# Shaping a minibinder against a methionine sulfoxide reductase

The target is a bacterial peptide-methionine (S)-S-oxide reductase, an enzyme that repairs oxidized methionine in proteins. Its binding site combines helices, strands and loops, with many aromatic side chains and a scattering of charged ones.

Target sequence: MTEMKYIGFGGGCHWCTEAVFQSIKGVDTVYQGWIGSIGDEREWSEAVLVRYNPDRVSLATLIEAHLLTHSSESNHSFRHKYRSAVYTMSTDENEQSSGIIKSLAAKTNTDYICQALPFRKFKSNVNVFLNYYQTRKDAPFCTRYIEPKLRITQQL

Starting minibinder, 92 residues: NEEKEEYIDEAFMNLNEIAFEFLDFMDDEAEDLMQEIAQLISGKDKENYEKIEKILMKLYEKLLKKMKNAKDKEILERIFKKIFENVKKIYQ

Predicted starting complex, target first:
């Protein structure tokens, strides 16, 4: 039996990020809320924690999906709320994730602001706002902001 | 109608903003109040308007009691003013 792995992602609204990762085959569970790292990144920022089967989807695919579905090139004024990051569970995973981001940046000639940061803490959103896309598919927010991202993940 | 759906989205985004800004103050009761507010808004029954405002005020007062500085109080008041306005527009 393959053991499931965990990885965190932040960089856009966590309702959007939740829907993106829920759409990816090999992702078992998406926990939606906030993640804090260490040092200067210790404050809560909107994020998801992803449980996935590494035999069905690679870390590289998950990171690529993330970079394609949020404003990963922009250091805009909302970065305290929407820190662009991959939150890793070990030093080895941090090095791997940093390498993947650099490889994708070189391949696409893109300067990503996304960082691989250590995971320190997670807090779940209130229950009523979990699985937002699934519970409010027809809302203007979902049509306007979520569905275009899902078209991108369908191609991965 | 479509206008009401926009105000519902706005109210939910405002509630989500409260959850973020005051995350460290969200005890079980505060979360239950938010859930009840969101469920009543989703129900769209016009009789819910007064009940929603009551529960919103209860949540506001609960969080306000925990605020220790003027900046947090100003942020709380600003967000709740938006929520009250959007809820009113849903039921106009």
């Amino acid at each position: 039996m393959t053991e499931m792995k965990y990885i965190g992602f932040g960089g856009g609204c966590h309702w959007c990020t939740e829907a993106v990762f829920q759409s990816i085959k090999g992702v078992d569970t998406v926990y939606q809320g906030w993640i804090g790292s260490i040092g200067d990144e210790r404050e809560w920022s909107e994020a998801v924690l992803v449980r996935y089967n590494p035999d069905r989807v690679s870390l590289a695919t998950l990171i690529e999906a993330h970079l394609l579905t949020h404003s990963s090139e922009s250091n805009h004024s909302f970065r305290h709320k929407y820190r662009s990051a991959v939150y890793t569970m070990s030093t080895d995973e941090n090095e791997q994730s940093s390498g993947i981001i650099k490889s994708l940046a070189a391949k696409t000639n893109t300067d990503y602001i996304c960082q691989a940061l250590p995971f320190r803490k997670f807090k779940s959103n209130v229950n009523v706002f979990l699985n937002y896309y699934q519970t409010r598919k027809d809302a203007p927010f979902c049509t306007r902001y979520i569905e275009p991202k899902l078209r991108i993940t369908q191609q991965l | 109608n479509e206008e009401k759906e926009e105000y519902i989205d706005e109210a939910f985004m405002n509630l989500n903003e409260i959850a973020f800004e005051f995350l460290d103050f969200m005890d079980d009761e505060a979360e239950d109040l938010m859930q009840e507010i969101a469920q009543l808004i989703s129900g769209k029954d016009k009789e819910n308007y007064e009940k929603i405002e009551k529960i919103l005020m209860k949540l506001y007062e609960k969080l306000l009691k925990k605020m220790k500085n003027a900046k947090d109080k100003e942020i709380l008041e600003r967000i709740f003013k938006k929520i009250f306005e959007n809820v009113k527009k849903i039921y106009q």

The binder's first helix lies across the site, reaching from the target's Arg136, Pro140 and Phe141, past Phe129 and Trp15, to Trp34 and Trp44. Its second helix meets the target around Val126 and Val128.

Every structure and outcome here is a computational prediction, and none has been measured. Each mutant carries one mutation in the binder and is compared with the baseline, the best design up to that point.

## 1. L15W

Problem: What happens when the binder's Leu15, in the first helix, becomes tryptophan?

Solution: Predicted affinity falls with L15W. The leucine rests against the target's Phe129, and the tryptophan does the same without finding another partner. The contacts alone don't explain the loss, though a broad, rigid ring may fit here less comfortably than leucine. The starting design remains the baseline.

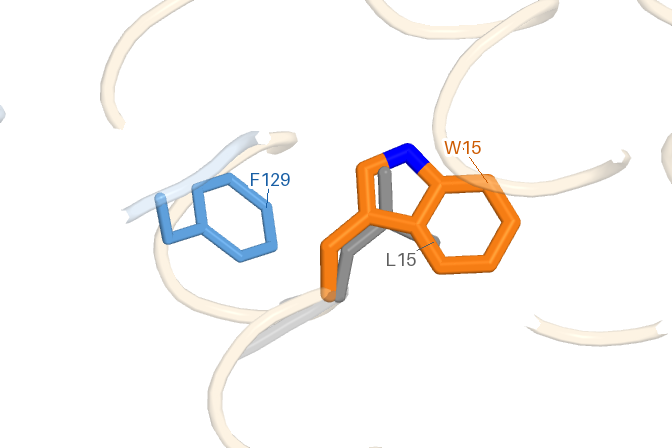
L15W beside the target's Phe129, with the old side chain in gray, the new one in orange and the target in blue. These views use one predicted model apiece and draw its polar contacts as dashes; a bond that most other predictions lack is treated as absent in the text.

## 2. L15F

Problem: How does phenylalanine do at the same position?

Solution: L15F is also predicted to bind more weakly, so leucine stays. The new ring keeps the contact with the target's Phe129, and elsewhere the binder's Asp9 gains a hydrogen bond to the target's Tyr132. With both aromatic replacements behind, this spot seems to prefer a smaller, aliphatic side chain.

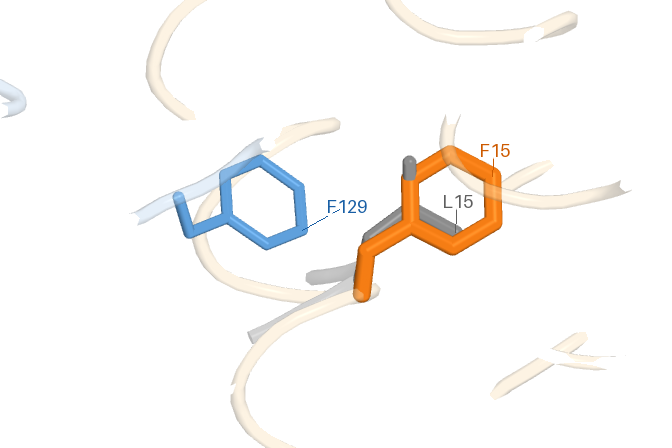
L15F next to the target's Phe129.

## 3. E5Y

Problem: What does tyrosine do in place of the binder's Glu5, near the start of the first helix?

Solution: E5Y leaves predicted affinity about level and is not kept. Tyrosine preserves the packing against the target's Pro140 but gives up the glutamate's salt bridge to Arg136. The binder's Ser42 picks up a hydrogen bond to that arginine, while its Ala19 and Phe20 lose touch with the target's Trp34 and Lys81, respectively. The salt bridge appears dispensable, perhaps because the arginine has other partners.

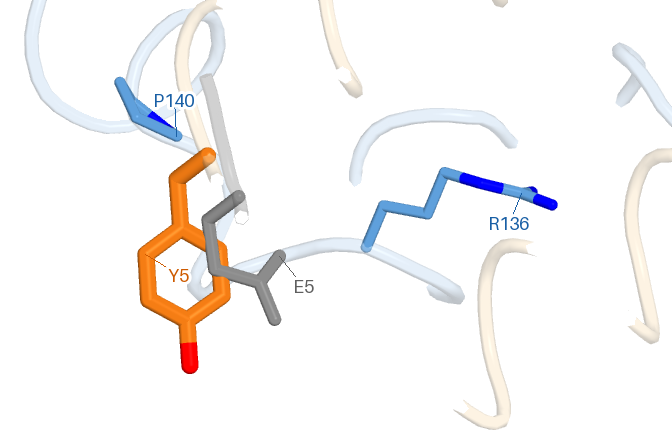
E5Y with the target's Arg136 and Pro140.

## 4. L23I

Problem: Does it matter whether binder position 23, late in the first helix, holds leucine or isoleucine?

Solution: Predicted affinity rises, and L23I becomes the baseline. Both isomers pack against the target's Trp34, Trp44 and Lys123. Isoleucine branches closer to the backbone and may fit this surface more snugly, although unchanged partners can't establish that. A hydrogen bond also appears between the binder's Asp9 and the target's Tyr132, but the same bond accompanies the loss with L15F, so it is an uncertain explanation.

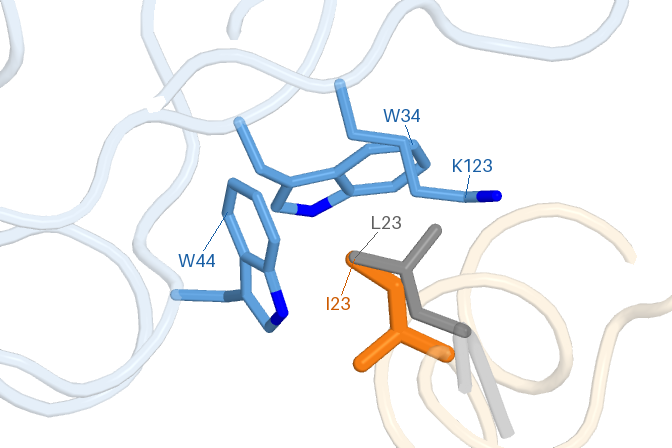
L23I among the target's Trp34, Trp44 and Lys123.

## 5. I23N

Problem: What if that isoleucine becomes asparagine?

Solution: The I23N mutant is predicted to bind more weakly, and isoleucine stays. Asparagine still touches the target's Lys123 but lets go of Trp34 and Trp44. In the binder's second helix, Glu31 loses its salt bridge to the target's Lys123, and Ala38 its packing on Phe129. A polar amide is probably a poor substitute for hydrocarbon against the tryptophan rings.

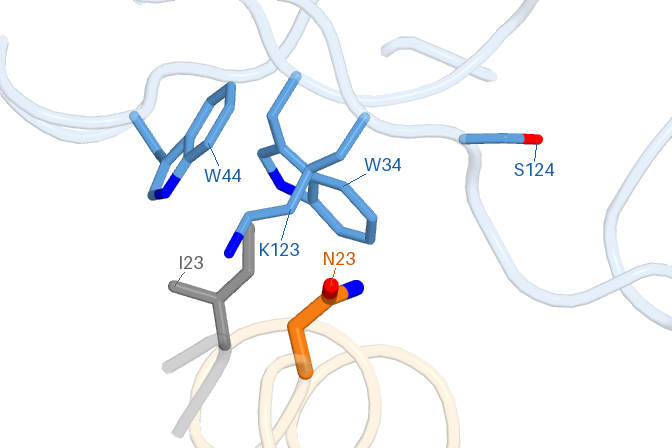
I23N with the target's Trp34, Trp44, Lys123 and Ser124.

## 6. N16D

Problem: How does the design respond to aspartate in place of Asn16, midway along its first helix?

Solution: N16D makes little difference to predicted affinity, so the baseline keeps asparagine. Aspartate has nearly the same shape, and it retains the hydrogen bonds to the target's His14 and Asn125 and the packing on Trp15. It also puts a negative charge near the target's Glu46, while the binder's Phe12 gains contact with the target's Trp15. Preserving the hydrogen bonds may be what makes the charge tolerable.

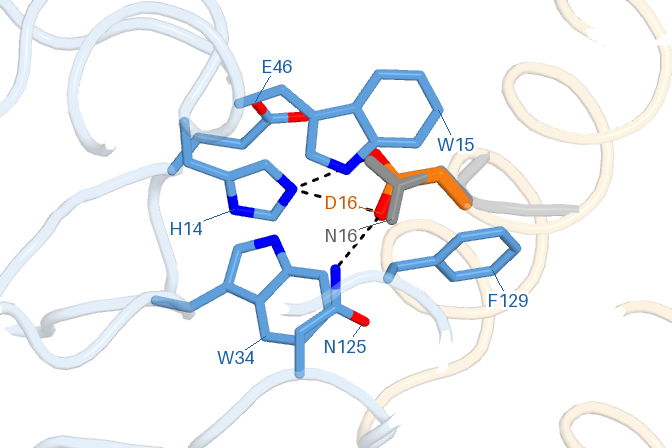
N16D surrounded by the target's His14, Trp15, Trp34, Glu46, Asn125 and Phe129.

## 7. F12R

Problem: What comes of replacing the binder's Phe12, in the first helix, with arginine?

Solution: Predicted affinity falls steeply, and F12R is dropped. In the baseline, phenylalanine nestles against the target's Phe129, Tyr132 and Arg136. The mutant cannot be placed reliably on the target, so its contacts are unknown. A reasonable inference is that a positive charge is costly in a largely aromatic patch that already has an arginine beside it.

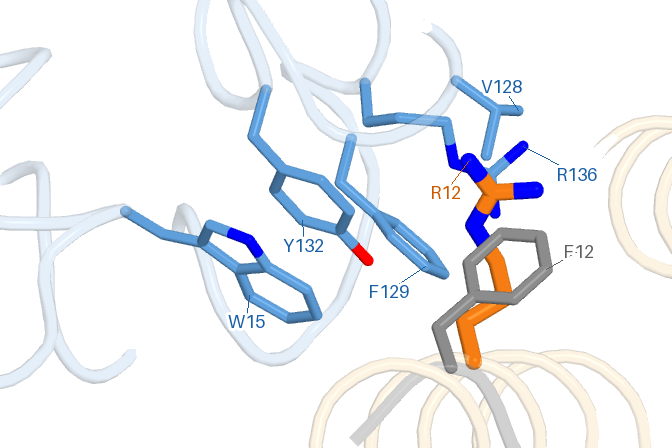
The F12R position with the target's Trp15, Val128, Phe129, Tyr132 and Arg136.

## 8. A19L

Problem: What follows when the binder's Ala19, also in the first helix, becomes leucine?

Solution: A19L is predicted to bind more tightly and joins L23I in the baseline. Alanine's methyl group reaches only the target's Trp34, whereas leucine extends to Val126 and Phe129 as well. The binder's Met34 loses its contact with the target's Val126 along the way. The longer side chain probably fills a hydrophobic space that alanine leaves partly empty.

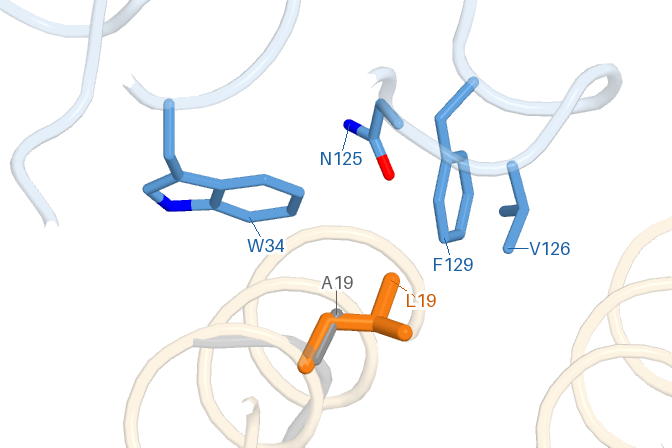
A19L with the target's Trp34, Asn125, Val126 and Phe129.

## 9. N16L

Problem: How does leucine fare in place of the binder's Asn16?

Solution: With N16L, predicted affinity falls sharply, and asparagine is retained. No dependable bound arrangement emerges for this mutant. Leucine is close to asparagine in size, but its side chain cannot hydrogen bond to the target's His14 and Asn125. Since aspartate keeps those bonds and is tolerated, the position appears to need a polar tip.

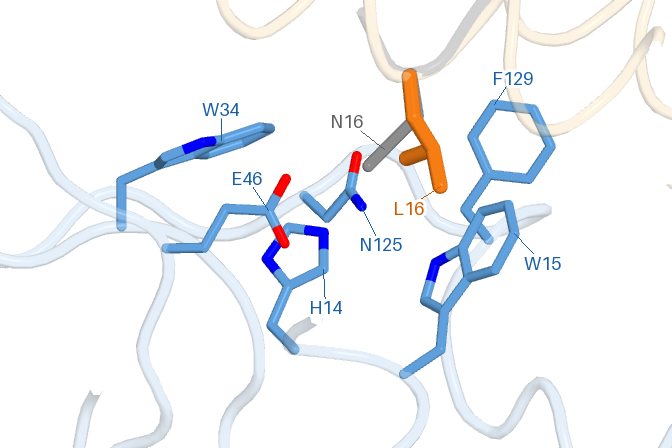
N16L laid onto the earlier design's pose, with the target's His14, Trp15, Trp34, Glu46, Asn125 and Phe129.

## 10. F20T

Problem: What is the effect of threonine at the binder's Phe20, in the first helix?

Solution: F20T raises predicted affinity and is carried forward with L23I/A19L. Phenylalanine packs against the target's Trp34, His80 and Lys81. Threonine gives up His80 but keeps Trp34 and Lys81, adds packing on Glu46, and hydrogen bonds to both Trp34 and Glu46. The binder's Asp24 also gains a hydrogen bond to the target's Trp44. A small hydroxyl-bearing side chain seems to satisfy polar groups that a phenyl ring cannot.

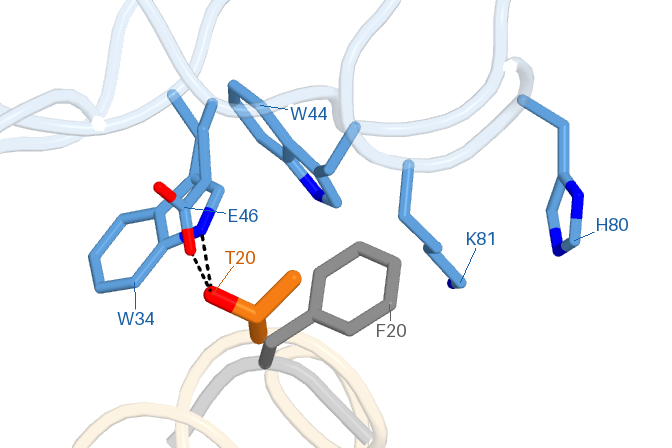
F20T with the target's Trp34, Trp44, Glu46, His80 and Lys81.

## 11. E85K

Problem: What does a charge reversal do at Glu85, in the binder's fourth helix?

Solution: Predicted affinity is essentially unchanged, and E85K is not adopted. Neither glutamate nor lysine makes lasting contact with the target, which probably explains why the sign of the charge matters so little.

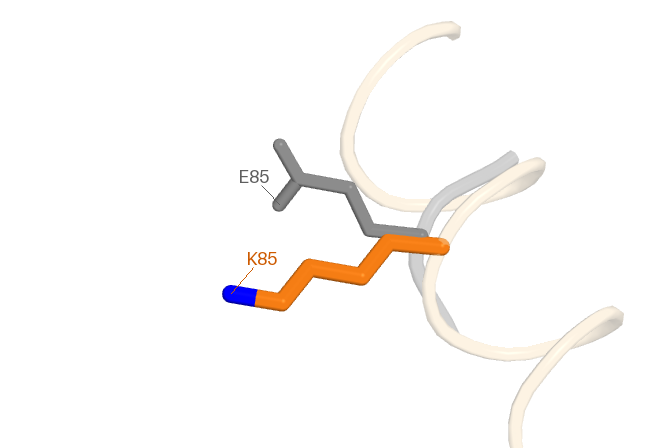
E85K, with no target residue near enough to draw.

## 12. F12M

Problem: What happens with methionine at the binder's Phe12?

Solution: F12M is predicted to bind about as tightly as the baseline, which keeps phenylalanine. Methionine holds on to the target's Phe129 but not Tyr132 or Arg136. Meanwhile, the binder's Asp9 trades its salt bridge to the target's Arg136 for packing on Pro140. Read alongside F12R, this suggests that nonpolar character matters more here than an aromatic ring.

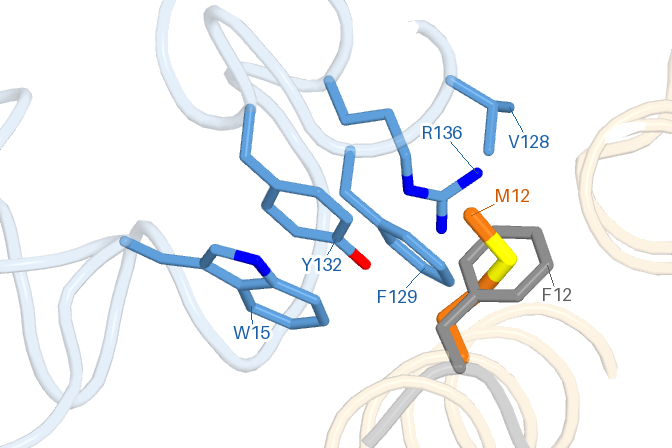
F12M with the target's Trp15, Val128, Phe129, Tyr132 and Arg136.

## 13. E3K

Problem: How does lysine compare with glutamate at position 3, by the binder's N-terminus?

Solution: E3K barely moves predicted affinity, and the baseline stands. Although it belongs to the helix that crosses the site, this position has no persistent target partner with either side chain, so there is apparently little to gain or lose.

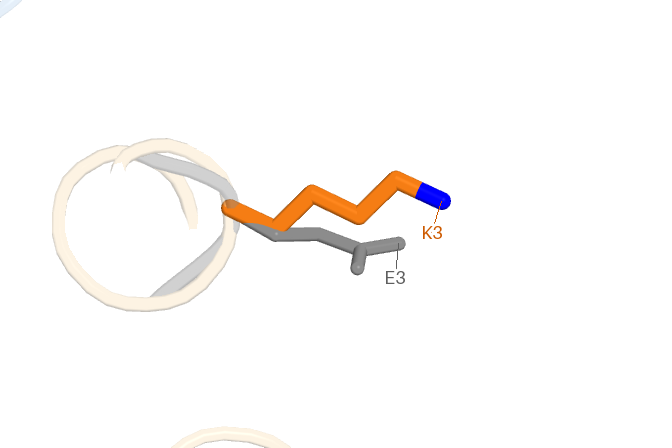
E3K, with no target residue within drawing range.

## 14. I23D

Problem: What does aspartate do in place of the binder's Ile23?

Solution: Predicted affinity falls, so I23D is set aside. Aspartate keeps contact with the target's Trp44 and forms a salt bridge to Lys81, but loses Trp34 and Lys123. The binder's Asp24 also loses its hydrogen bond to the target's Trp44.

Other contacts appear: the binder's Glu5 makes a backbone hydrogen bond to the target's Arg136, and its Asn16 and Thr20 touch the target's Phe129 and Tyr82, respectively. As with asparagine, the likely cost is lost hydrophobic packing, which the new contacts do not seem to repay.

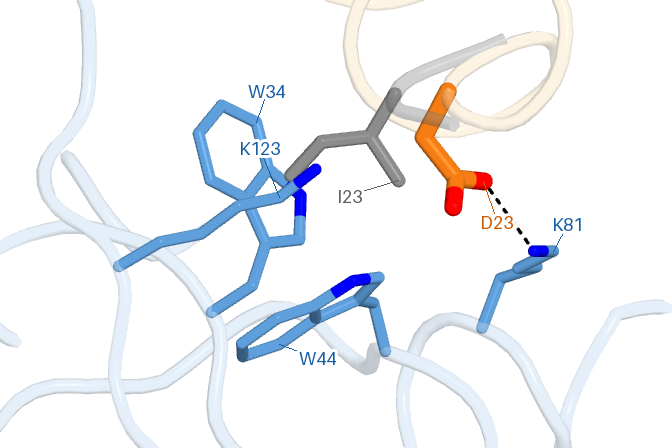
I23D with the target's Trp34, Trp44, Lys81 and Lys123.

## 15. M34S

Problem: What if Met34, in the binder's second helix, becomes serine?

Solution: M34S comes out roughly even in predicted affinity and is not kept. Methionine only grazes the target's Phe129, and serine makes no stable contact. Elsewhere, the binder's Asp9, Asn16 and Gln35 gain packing on the target's Pro140, Phe129 and Asn127, respectively, while its Asp24 loses the hydrogen bond to Trp44. The methionine seems to contribute little in this baseline.

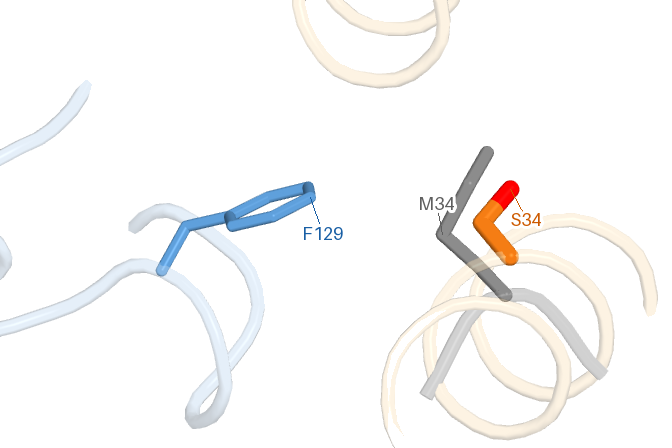
M34S near the target's Phe129.

## 16. E21N

Problem: How does asparagine do at the binder's Glu21, in the first helix?

Solution: There is no appreciable change in predicted affinity with E21N, and glutamate stays. Both side chains merely brush the target's Lys81, so removing the charge probably sacrifices little. In the mutant, the binder's Asp24 also sits near the target's like-charged Glu43, with no evident net penalty.

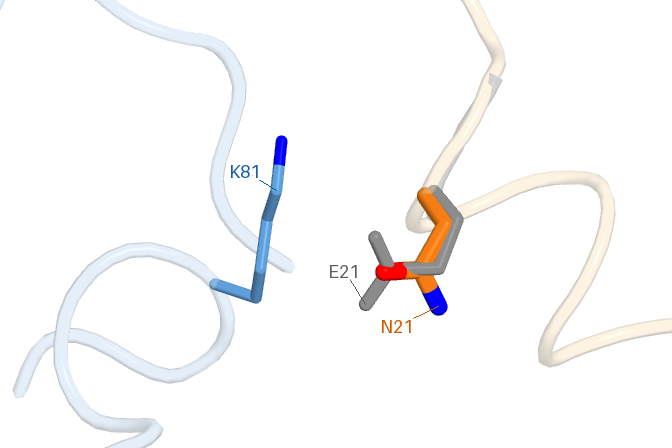
E21N beside the target's Lys81.

## 17. M34Y

Problem: What comes of putting tyrosine at the binder's Met34?

Solution: M34Y is predicted to bind more weakly and is not carried forward. Where methionine skims the target's Phe129, tyrosine packs against both Phe129 and Val126. However, the binder's Leu19 loses Phe129, its Glu31 loses Val126, and its Gln35 loses a hydrogen bond to the backbone of the target's Asn127. Given that serine is tolerated, the bulky ring probably makes its contacts by crowding out its neighbours.

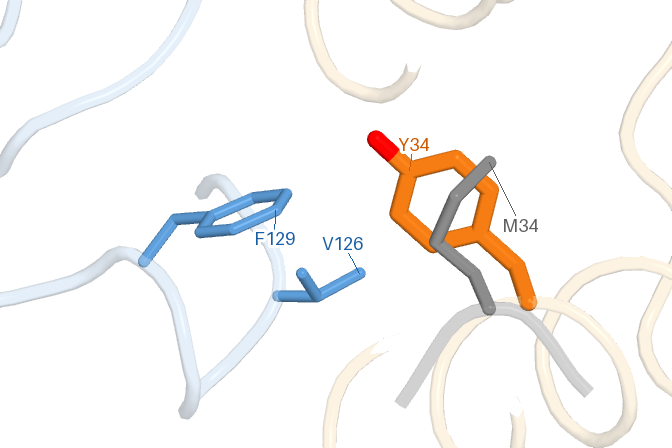
M34Y with the target's Val126 and Phe129.

## The resulting design

The best design overall is A19L/F20T/L23I, with all its mutations clustered in the first helix. It is predicted to bind much more tightly than the starting design, and its interface is modelled with confidence.

Final sequence: NEEKEEYIDEAFMNLNEILTEFIDFMDDEAEDLMQEIAQLISGKDKENYEKIEKILMKLYEKLLKKMKNAKDKEILERIFKKIFENVKKIYQ

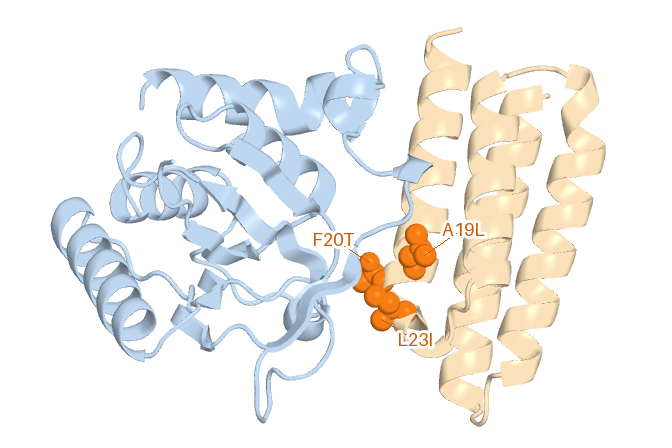
The final complex, with the target in pale blue, the binder in pale orange and the side chains that differ from the start as orange spheres.

## What this target wants from a binder

The predictions favor a first helix with well-fitted nonpolar side chains at binder positions 12, 15, 19 and 23. Phenylalanine or methionine suits position 12, and leucine suits position 15, both against the target's Phe129. Leucine at 19 spans the target's Trp34, Val126 and Phe129, while isoleucine at 23 meets Trp34, Trp44 and Lys123.

Between these, the predictions favor compact polar residues: asparagine or aspartate at binder position 16 for the target's His14 and Asn125, and threonine at 20 for its Trp34 and Glu46. The binder's Glu6, Asp9, Met13, Asp24, Glu31, Gln35 and Ala38 support the modelled interface, though none is tested by mutation. Positions 3, 5, 21 and 85 tolerate the changes tried, and 34 tolerates serine.

The predictions argue most strongly against arginine at binder position 12 and leucine at 16. They also disfavor polar or acidic residues at 23 and bulky aromatic rings at 15 and 34.